Q: How can an antibody grip a largely helical surface where exposed leucines and a proline lie among acidic side chains and a few basic ones? Covering the nonpolar groups also means taking water away from the charges beside them. The target is a cytosolic protein from Roseomonas, or possibly one domain of it.

Target sequence: MTEDTVAKTETLVRHLREQEHHAEADRLQAAVKEKQGGNAFLEGLRDVCQTVLTALEAIDPKTELLAEELRLEIDRRLGHNPAPPPTEKA

Starting antibody Fv: VH: QITLKESGPTLVKPTQTLTLTCTFSGFSIDDDAAIASWIRQPPGKALEWLASILPLDVKNYNPSLKSRLTVTKDTSKNQVVLTMTNMDPVDTATYYCARTDRLYFAYWGQGTLVTVSS VL: DIQMTQSPSSLSTSVGDRVTITCRASQDVDDELAWYQQKPGKAPKLLIYDASKLQSGVASRFSGSGSGTDFTFTISSLQPEDVATYFCQQAYYYPFTFGQGTKLEIK

Structure prediction before any mutation:
């Protein structure tokens, strides 16, 4: 877990609160405050980023961009592809 | 070294569907965190953002046109495709594709004029 | 949608003069504003991003300032090749919106 990833996550918390998405902000803030630096923490962050990118409405461009950047960074750290693999052969 | 090129019809009749393709060179639309966007400019008028597609296939549309627009990407051809339904003469414009560096349109194609007339 | 209003609509001035163009947003857009140059028949070229940051490869005579709703674009010493239309664009809210443009000409 890099300081850059923590800083981006804290910025995302601030943006989400500014846009009244407190439940998502709380989830991110709780994950940061837990002394986890492993895969469970990264999976939690990715899950909130996914919610921001696919489910939340009225998200401003900087918040969406930040969630996208975090999701891509987390996927690389976890060994995930940027998009889920198909159920069929590639 | 990064280049973008729009291709598609230059003349379309009212009610027809416009399909435009943007081909990217010098980078992969799949490998970068870059956002691909479509913007149009009616003759003598302001630019109008139409749609963007993010690397994780997240799509954003101008709400005033959302029901008429579809943006997709074909990573095997390094292309982004815009479809716009029910064309009208007021849609006559130069259509640009662009790559967004963060929030701003840093790279543009040359543009293609699409004329909508009977 | 955020309306971006530019002033003046057109401007005619001399080589070497200082040029100032303003852009007003209908709502606070923080510093998330860009300036573009567009020559006839060409695509826009990004000059300034984040209100005041110079895009790579852009001449240092171009600059921007402001935040919130009021923004200023400046050419410190007008050159013949600067004849173009200049647009602002906000990136704080979807949809991204552009100013109507300021046409700059040489006397």
């Amino acid at each position: 877990m890099t300081e850059d990833t923590v800083a981006k996550t804290e910025t995302l918390v601030r943006h989400l609160r500014e846009q009244e998405h407190h439940a998502e902000a709380d989830r991110l803030q709780a994950a940061v405050k837990e002394k986890q630096g492993g895969n469970a923490f990264l999976e939690g962050l990715r899950d909130v980023c996914q919610t921001v990118l696919t489910a939340l409405e009225a998200i401003d461009p900087k918040t969406e961009l930040l969630a996208e950047e975090l999701r891509l960074e987390i996927d690389r750290r976890l060994g995930h592809n940027p998009a889920p693999p198909p159920t069929e052969k590639a | 070294q990064i280049t973008l090129k729009e291709s598609g019809p230059t003349l379309v009749k009212p009610t027809q569907t416009l399909t435009l393709t943007c081909t990217f060179s010098g980078f992969s639309i799949d490998d970068d965190a870059a956002i691909a966007s479509w913007i149009r400019q009616p003759p003598g008028k302001a630019l109008e953002w139409l749609a963007s597609i993010l690397p994780l296939d997240v799509k954003n549309y101008n709400p005033s046109l959302k029901s008429r627009l579809t943006v997709t990407k074909d990573t095997s051809k390094n292309q982004v495709v815009l479809t716009m339904t029910n064309m009208d003469p007021v849609d006559t414009a130069t259509y640009y594709c662009a790559r967004t560096d963060r929030l701003y349109f840093a790279y543009w194609g040359q543009g293609t004029l699409v004329t909508v007339s009977s | 949608d955020i309306q971006m209003t530019q002033s003046p609509s057109s401007l005619s001035t001399s080589v070497g003069d200082r040029v100032t163009i303003t852009c007003r947003a209908s709502q606070d857009v923080d510093d998330e504003l860009a300036w573009y140059q567009q020559k006839p028949g060409k695509a826009p070229k990004l000059l300034i991003y984040d209100a005041s940051k110079l895009q790579s490869g852009v001449a240092s005579r171009f600059s921007g300032s402001g935040s919130g709703t009021d923004f200023t674009f400046t050419i410190s010493s007008l050159q013949p090749e600067d004849v173009a239309t200049y647009f602002c664009q906000q990136a704080y809210y979807y949809p991204f919106t552009f100013g109507q443009g300021t046409k700059l000409e040489i006397k």

A: Comparing variants with the baseline, the best design so far, shows how these demands balance. All structures and binding outcomes here are computed predictions, and none comes from an assay. Numbering is sequential along each chain, not by an antibody scheme. Binder residues are marked heavy or light, and all others belong to the target.

Q: What happens with heavy p.Leu56Trp in CDR-H2 and light p.Glu32Ser in CDR-L1?

A: The variant ranks lower. In the baseline, heavy Leu56 lies against Glu68, Arg71, Leu72 and Pro82, with a backbone hydrogen bond to Glu68, while light Glu32 touches Lys62. Tryptophan may be too bulky or serine too short, but the variant has no reliable structure to show which.

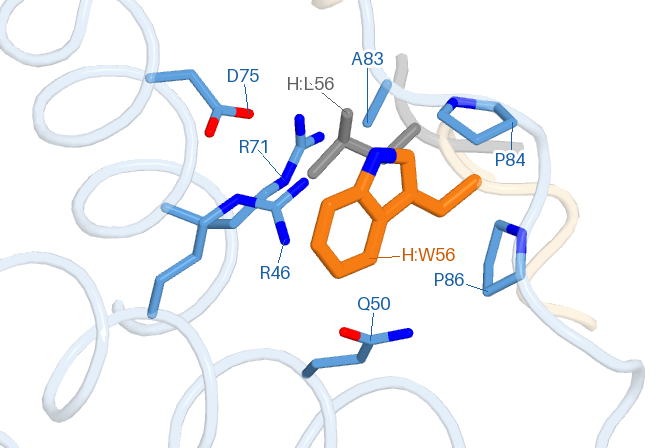
Heavy p.Leu56Trp, with the old side chain in gray, the new one in orange and target residues, including Gln50, Arg71 and Asp75, in blue. Each close-up shows one of several predicted models, with close polar atoms joined by dashes; the discussion ignores those that don't recur across predictions.

Q: And heavy p.Leu56Lys with heavy p.Val58Tyr, in the same loop?

A: Predicted affinity decreases. Lysine puts a positive charge where leucine meets Arg71, and a large ring replaces the valine resting on Leu53. Repulsion and crowding are both plausible, though the variant cannot be placed with confidence.

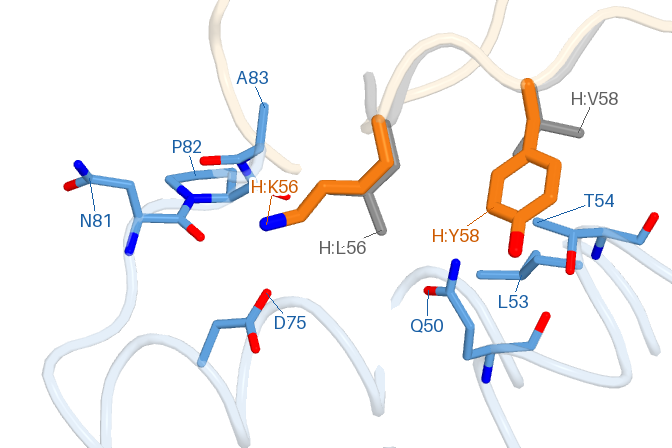
Heavy p.Leu56Lys and p.Val58Tyr, overlaid on the baseline pose near target Gln50, Leu53 and Thr54.

Q: What if heavy p.Val58Tyr comes with heavy p.Arg102Ile in CDR-H3?

A: This also ranks lower. Heavy Arg102 contacts Leu65 and forms a salt bridge with Glu69, which isoleucine cannot do. Tyrosine at heavy 58 is again a suspect, but the new binding geometry is too uncertain to assign blame.

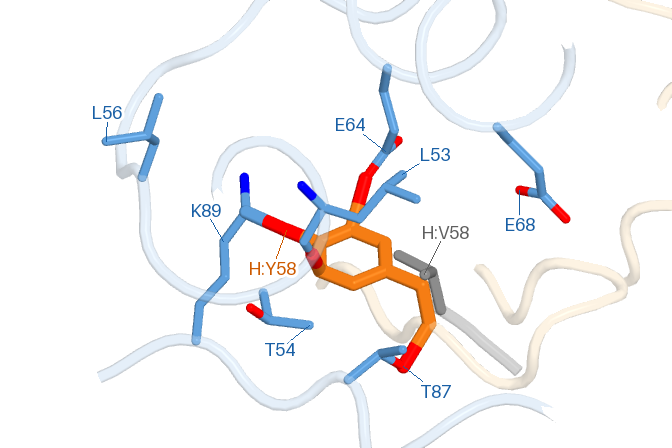
Heavy p.Val58Tyr with target Leu53, Thr54, Glu64 and Glu68.

Q: How does heavy p.Leu56Trp fare with light p.Tyr94Ile in CDR-L3?

A: It ranks lower, so the starting design remains the baseline. Light Tyr94 lies against Pro61 and Glu64 and hydrogen-bonds to the latter. Isoleucine has neither the ring nor the hydroxyl, a possible cost, although no dependable pose emerges.

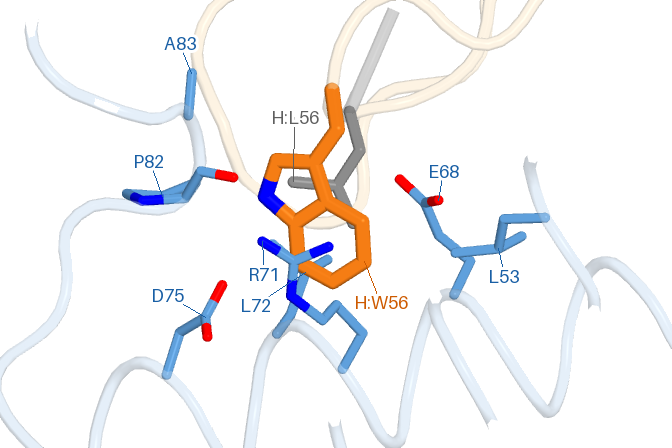
Heavy p.Leu56Trp, overlaid on the baseline pose near target Glu68, Arg71 and Leu72.

Q: What about heavy p.Arg102Gly with light p.Tyr92Glu in CDR-L3?

A: Predicted affinity increases greatly, and both edits enter the baseline. Light Tyr92 only grazes Asp60, Pro61 and Lys62, whereas glutamate forms a salt bridge with Lys62, despite lying near the like charge of Asp60. Heavy Gly102 gives up the Glu69 bridge and hardly reaches Leu65. Meanwhile heavy Ala33 settles against Glu68 and Glu69, heavy Val58 reaches Glu64, and heavy Leu56 leaves Pro82. Removing the long arginine may allow a closer fit, but either edit could be responsible.

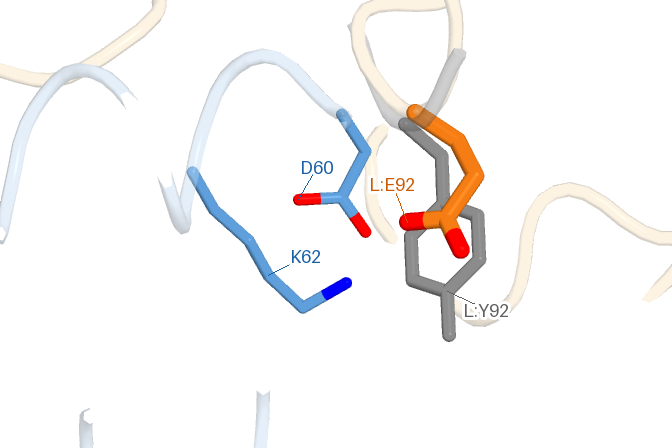
Light p.Tyr92Glu with target Asp60 and Lys62.

Q: What do light p.Ala91Leu and light p.Tyr93Ser do, on either side of that glutamate?

A: The variant ranks higher and becomes the baseline. Both positions only brush Pro61, before and after, so their own contacts do not explain the gain. Light Glu32 acquires a salt bridge with Lys62 while heavy Leu103 loses Leu65, suggesting an indirect adjustment of the loops.

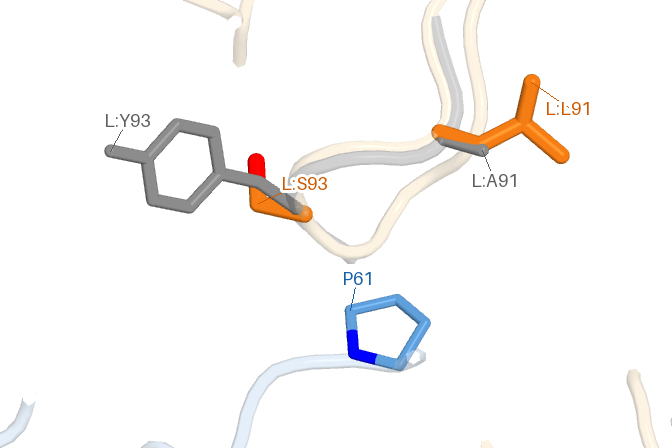
Light p.Ala91Leu and p.Tyr93Ser with target Pro61.

Q: And heavy p.Tyr61His in CDR-H2, with the charge reversal light p.Glu92Arg?

A: The ranking is about unchanged, and the baseline stays. Light Arg92 bridges to Asp60 where glutamate bridges to Lys62, so this spot apparently offers a partner for either charge. Histidine loses only the tyrosine's faint contact with Glu88 and Lys89.

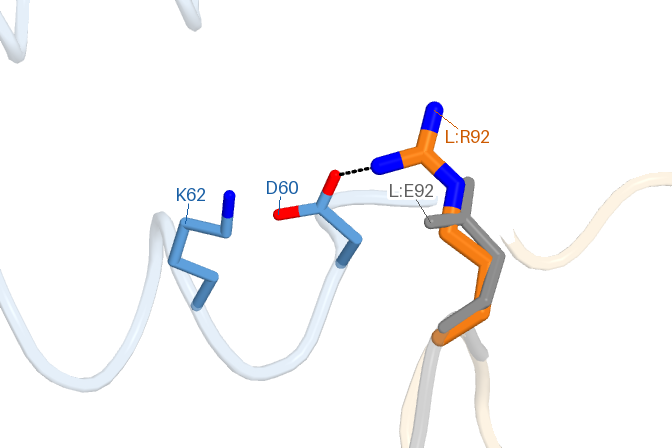
Light p.Glu92Arg with target Asp60 and Lys62.

Q: What follows from heavy p.Asp31Trp in CDR-H1 and heavy p.Gly102Met?

A: Predicted affinity decreases sharply. Tryptophan trades a backbone hydrogen bond to Arg76 for contact with Pro82, and methionine merely skims Leu65 and Glu69. Heavy Pro55 gains Glu68, but heavy Leu54 loses Leu65 and heavy Val58 loses Glu64. Added bulk at either position may disturb the fit of CDR-H2.

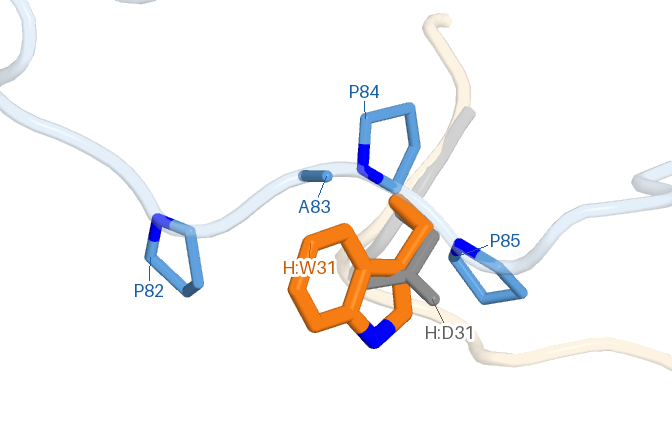
Heavy p.Asp31Trp near target Pro82, Ala83, Pro84 and Pro85, with the old binder overlaid on the new pose.

Q: How about heavy p.Ile35Phe in CDR-H1 with heavy p.Leu56Asp?

A: It ranks about level, and neither edit is kept. Phenylalanine presses against Pro61 and Leu65, which isoleucine scarcely reaches. Heavy Asp56 keeps the backbone hydrogen bond and bridges to Arg71, but loses Leu72 and brings its charge close to Glu68. Heavy Pro55 again gains Glu68, while heavy Leu54 loses Leu65 and heavy Val58 loses Glu64. Gains and costs may cancel.

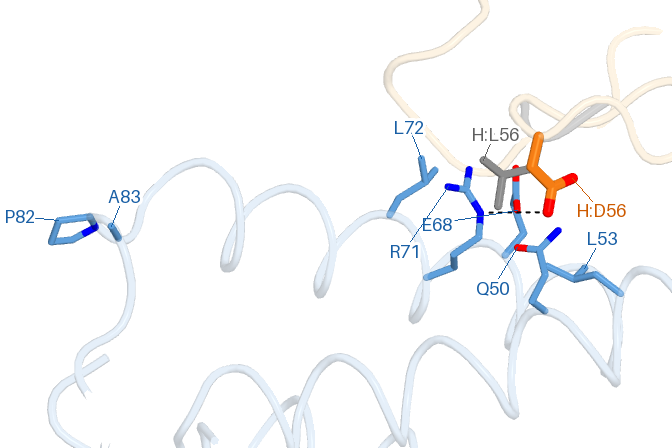
Heavy p.Leu56Asp with target Glu68, Arg71 and Leu72.

Q: What happens with heavy p.Leu54Asp and heavy p.Pro55Asp in CDR-H2?

A: The pair ranks far lower. Heavy Leu54 covers Glu64, Leu65 and Glu68, and heavy Pro55 touches Leu72. Both aspartates sit against Glu68, with heavy Asp54 also near Glu64. Repulsion probably outweighs a new backbone hydrogen bond from heavy Asp55 to Glu68 and the Leu65 contacts gained by heavy Ile35 and heavy Leu103.

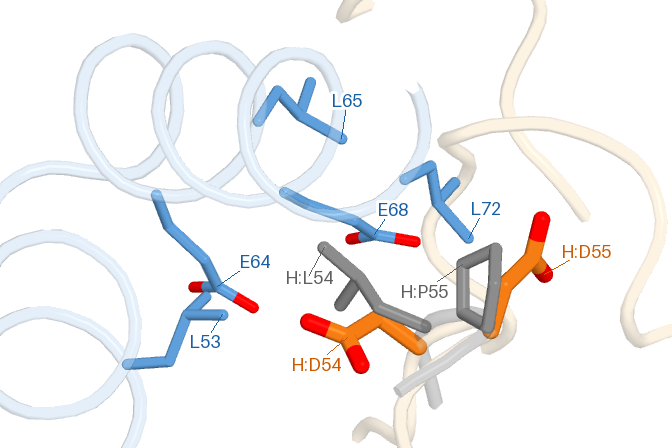
Heavy p.Leu54Asp and p.Pro55Asp with target Glu64, Leu65, Glu68 and Leu72.

Q: And heavy p.Leu54Arg with heavy p.Asn60Tyr, also in CDR-H2?

A: There is a large decrease in predicted affinity. Arginine bridges to Glu64 and Glu68, and tyrosine hydrogen-bonds to Glu64 as asparagine does. However, heavy 54 loses Leu65, which heavy Leu103 picks up, while heavy Pro55 loses Leu72 and heavy Val58 loses Glu64. The salt bridges may not repay the lost packing and the cost of stripping water from the charges.

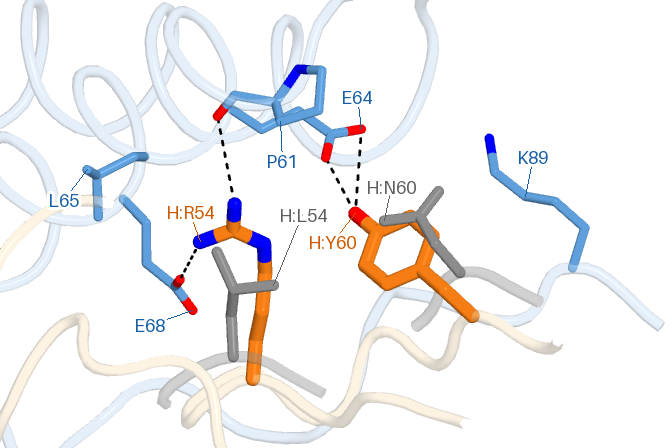
Heavy p.Leu54Arg and p.Asn60Tyr with target Glu64, Leu65 and Glu68.

Q: What of heavy p.Ala33Val in CDR-H1 with heavy p.Lys59Tyr in CDR-H2?

A: That variant ranks far lower. Valine adds Leu65 to alanine's contacts with Glu68 and Glu69, but the binder shifts, and heavy Leu56 loses its packing and hydrogen bond with Glu68. Tyrosine also drops lysine's contact with Glu88 and its backbone hydrogen bond with Lys89. Either edit could drive the shift.

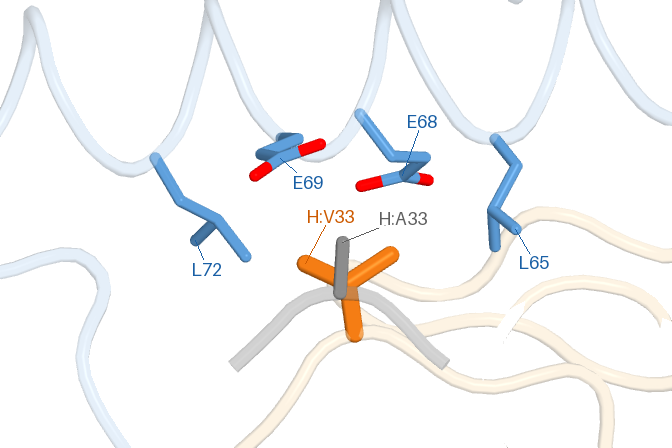
Heavy p.Ala33Val with target Leu65, Glu68 and Glu69.

Q: How do heavy p.Ala33Lys and heavy p.Tyr61Trp compare with the baseline?

A: Predicted affinity decreases steeply. Lysine touches Glu69 without forming a salt bridge and loses Glu68, while tryptophan makes fuller contact with Glu88. Heavy Asp31 loses its bond to Arg76, heavy Leu54 leaves Leu65, and heavy Pro55 swaps Leu72 for Glu68. Together with the valine variant, this suggests little room at heavy 33.

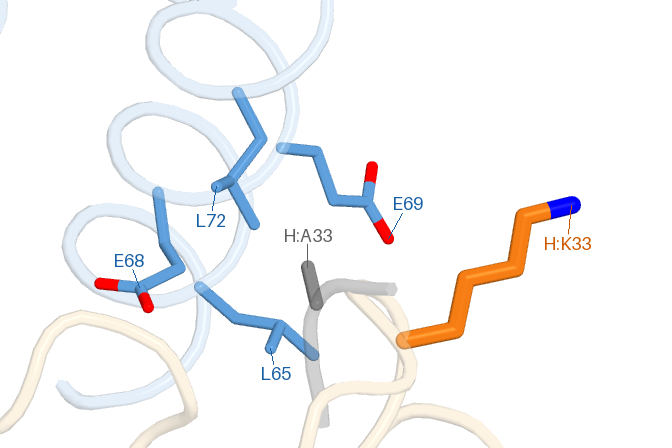
Heavy p.Ala33Lys with target Leu65, Glu68 and Glu69.

Q: What about heavy p.Leu54Val with light p.Tyr94Val?

A: It ranks far below the baseline. The original residues together cover Pro61, Glu64, Leu65 and Glu68. Valines may be too short for this, and their side chains cannot hydrogen-bond to Glu64, but there is no trustworthy pose to confirm the explanation.

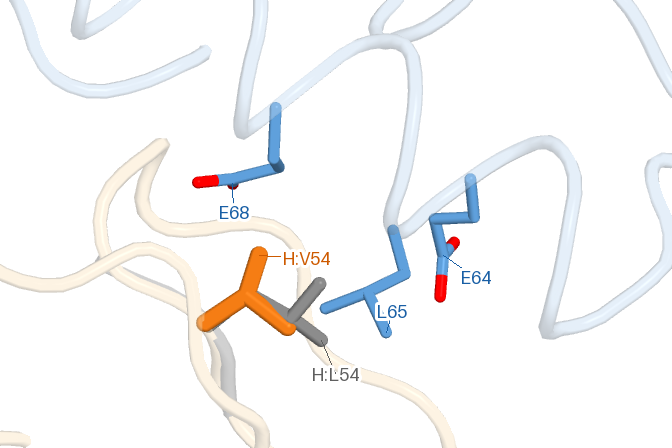
Heavy p.Leu54Val, overlaid on the baseline pose near target Glu64, Leu65 and Glu68.

Q: And heavy p.Ile35Phe with light p.Glu32Tyr?

A: Predicted affinity increases, making this the baseline. Phenylalanine again reaches Pro61 and Leu65. Light Tyr32 gives up the salt bridge but still lies against Lys62, whose long side chain can suit an aromatic neighbour. Heavy Leu103 takes over Leu65 contact from heavy Leu54, and heavy Pro55 gains Glu68. Better cover of the nonpolar patch is a plausible cause, though neither edit is isolated.

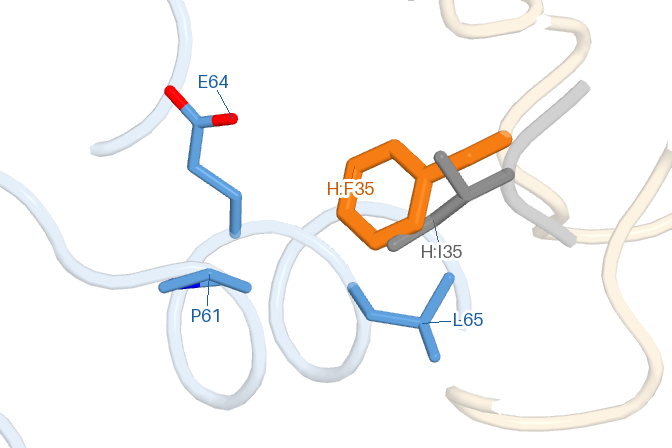
Heavy p.Ile35Phe with target Pro61, Glu64 and Leu65.

Q: What do heavy p.Asp31Tyr and light p.Tyr32Phe do?

A: Predicted affinity holds about steady, so neither is carried forward. Heavy Asp31 now only grazes Leu72, whereas tyrosine makes a backbone hydrogen bond to Arg76 and lies against it and Ala83 through Pro86. These extra contacts bring no evident benefit. Light Phe32 keeps Lys62, suggesting that the hydroxyl there is dispensable.

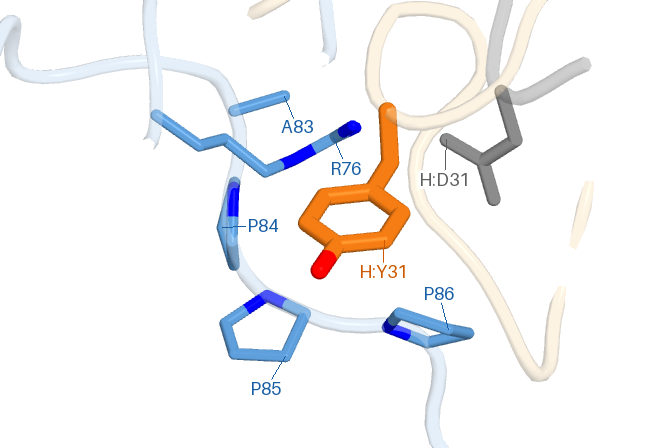
Heavy p.Asp31Tyr with target Arg76 and Ala83 through Pro86.

Q: How does heavy p.Gly102Ile fare with light p.Glu92Phe?

A: The variant ranks lower. Isoleucine, like glycine, hardly meets Leu65. In this baseline light Glu92 sits near Asp60 without its Lys62 bridge, and phenylalanine removes that like charge but only brushes Asp60, Pro61 and Lys62. Heavy Leu103 loses Lys62, perhaps because CDR-H3 changes shape without glycine; otherwise the contacts explain little.

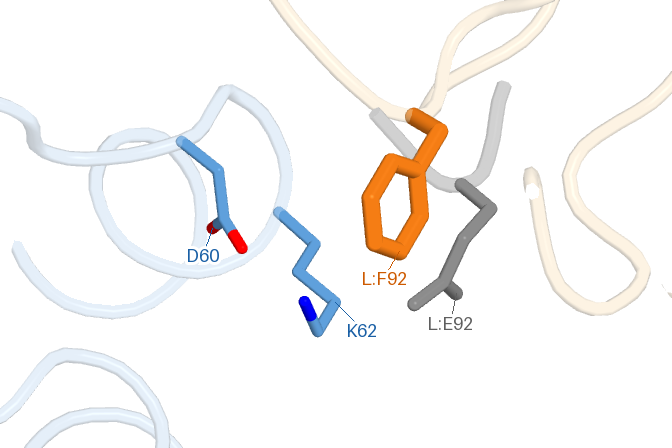
Light p.Glu92Phe with target Asp60 and Lys62.

Q: And heavy p.Phe35Ile with light p.Tyr32Gln?

A: Predicted affinity decreases. Isoleucine retains only a faint touch on Pro61 and Leu65, glutamine scarcely reaches Lys62, and heavy Leu103 loses Leu65. This fits the idea that one or both rings provide useful cover.

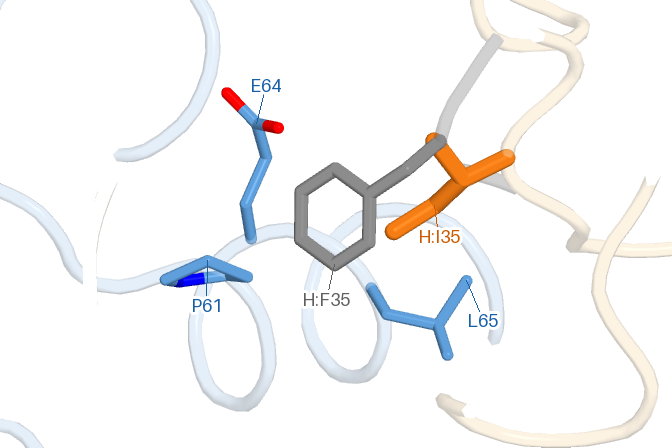
Heavy p.Phe35Ile with target Pro61, Glu64 and Leu65.

Q: Which design ranks highest overall?

A: The one carrying heavy p.Ile35Phe and p.Arg102Gly with light p.Glu32Tyr, p.Ala91Leu, p.Tyr92Glu and p.Tyr93Ser. It ranks far higher than the start, and its interface is predicted with confidence.

Final sequence: VH: QITLKESGPTLVKPTQTLTLTCTFSGFSIDDDAAFASWIRQPPGKALEWLASILPLDVKNYNPSLKSRLTVTKDTSKNQVVLTMTNMDPVDTATYYCARTDGLYFAYWGQGTLVTVSS VL: DIQMTQSPSSLSTSVGDRVTITCRASQDVDDYLAWYQQKPGKAPKLLIYDASKLQSGVASRFSGSGSGTDFTFTISSLQPEDVATYFCQQLESYPFTFGQGTKLEIK

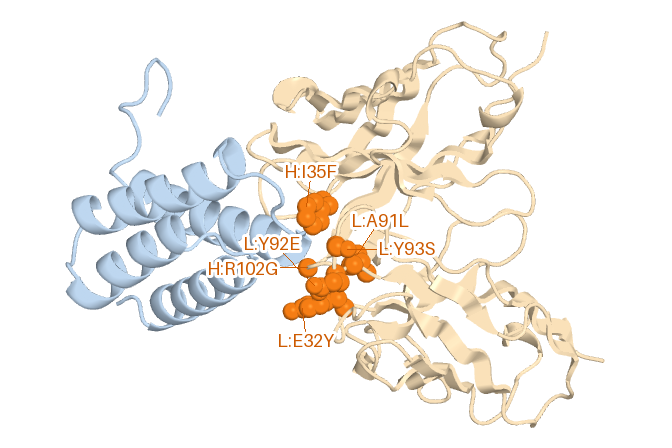
The whole final complex, with the target pale blue, the binder pale orange and side chains that differ from the start as orange spheres.

Q: What does this target want from a binder?

A: The predictions favor nonpolar cover over Pro61 and Leu65, supplied by heavy Phe35 and heavy Leu103, with light Tyr94 and light Phe96 also on Pro61. Glu64 takes hydrogen bonds from neutral donors, heavy Asn60 and light Tyr94, and Lys62 suits a ring at light 32. In CDR-H2, heavy Leu54, Pro55, Leu56 and Val58 present nonpolar side chains to Leu53, Glu68, Arg71 and Leu72, and heavy 56 adds a backbone hydrogen bond to Glu68. Small residues are favored at heavy 33 and 102, while light 92 appears to accept either charge.

The predictions disfavor bulk at those small positions, charged or shorter residues at heavy 54, tryptophan or lysine at heavy 56, tyrosine at heavy 58, and loss of light Tyr94. Because the edits come in pairs, each preference is an inference, but extra salt bridges or contacts do not by themselves guarantee higher predicted affinity.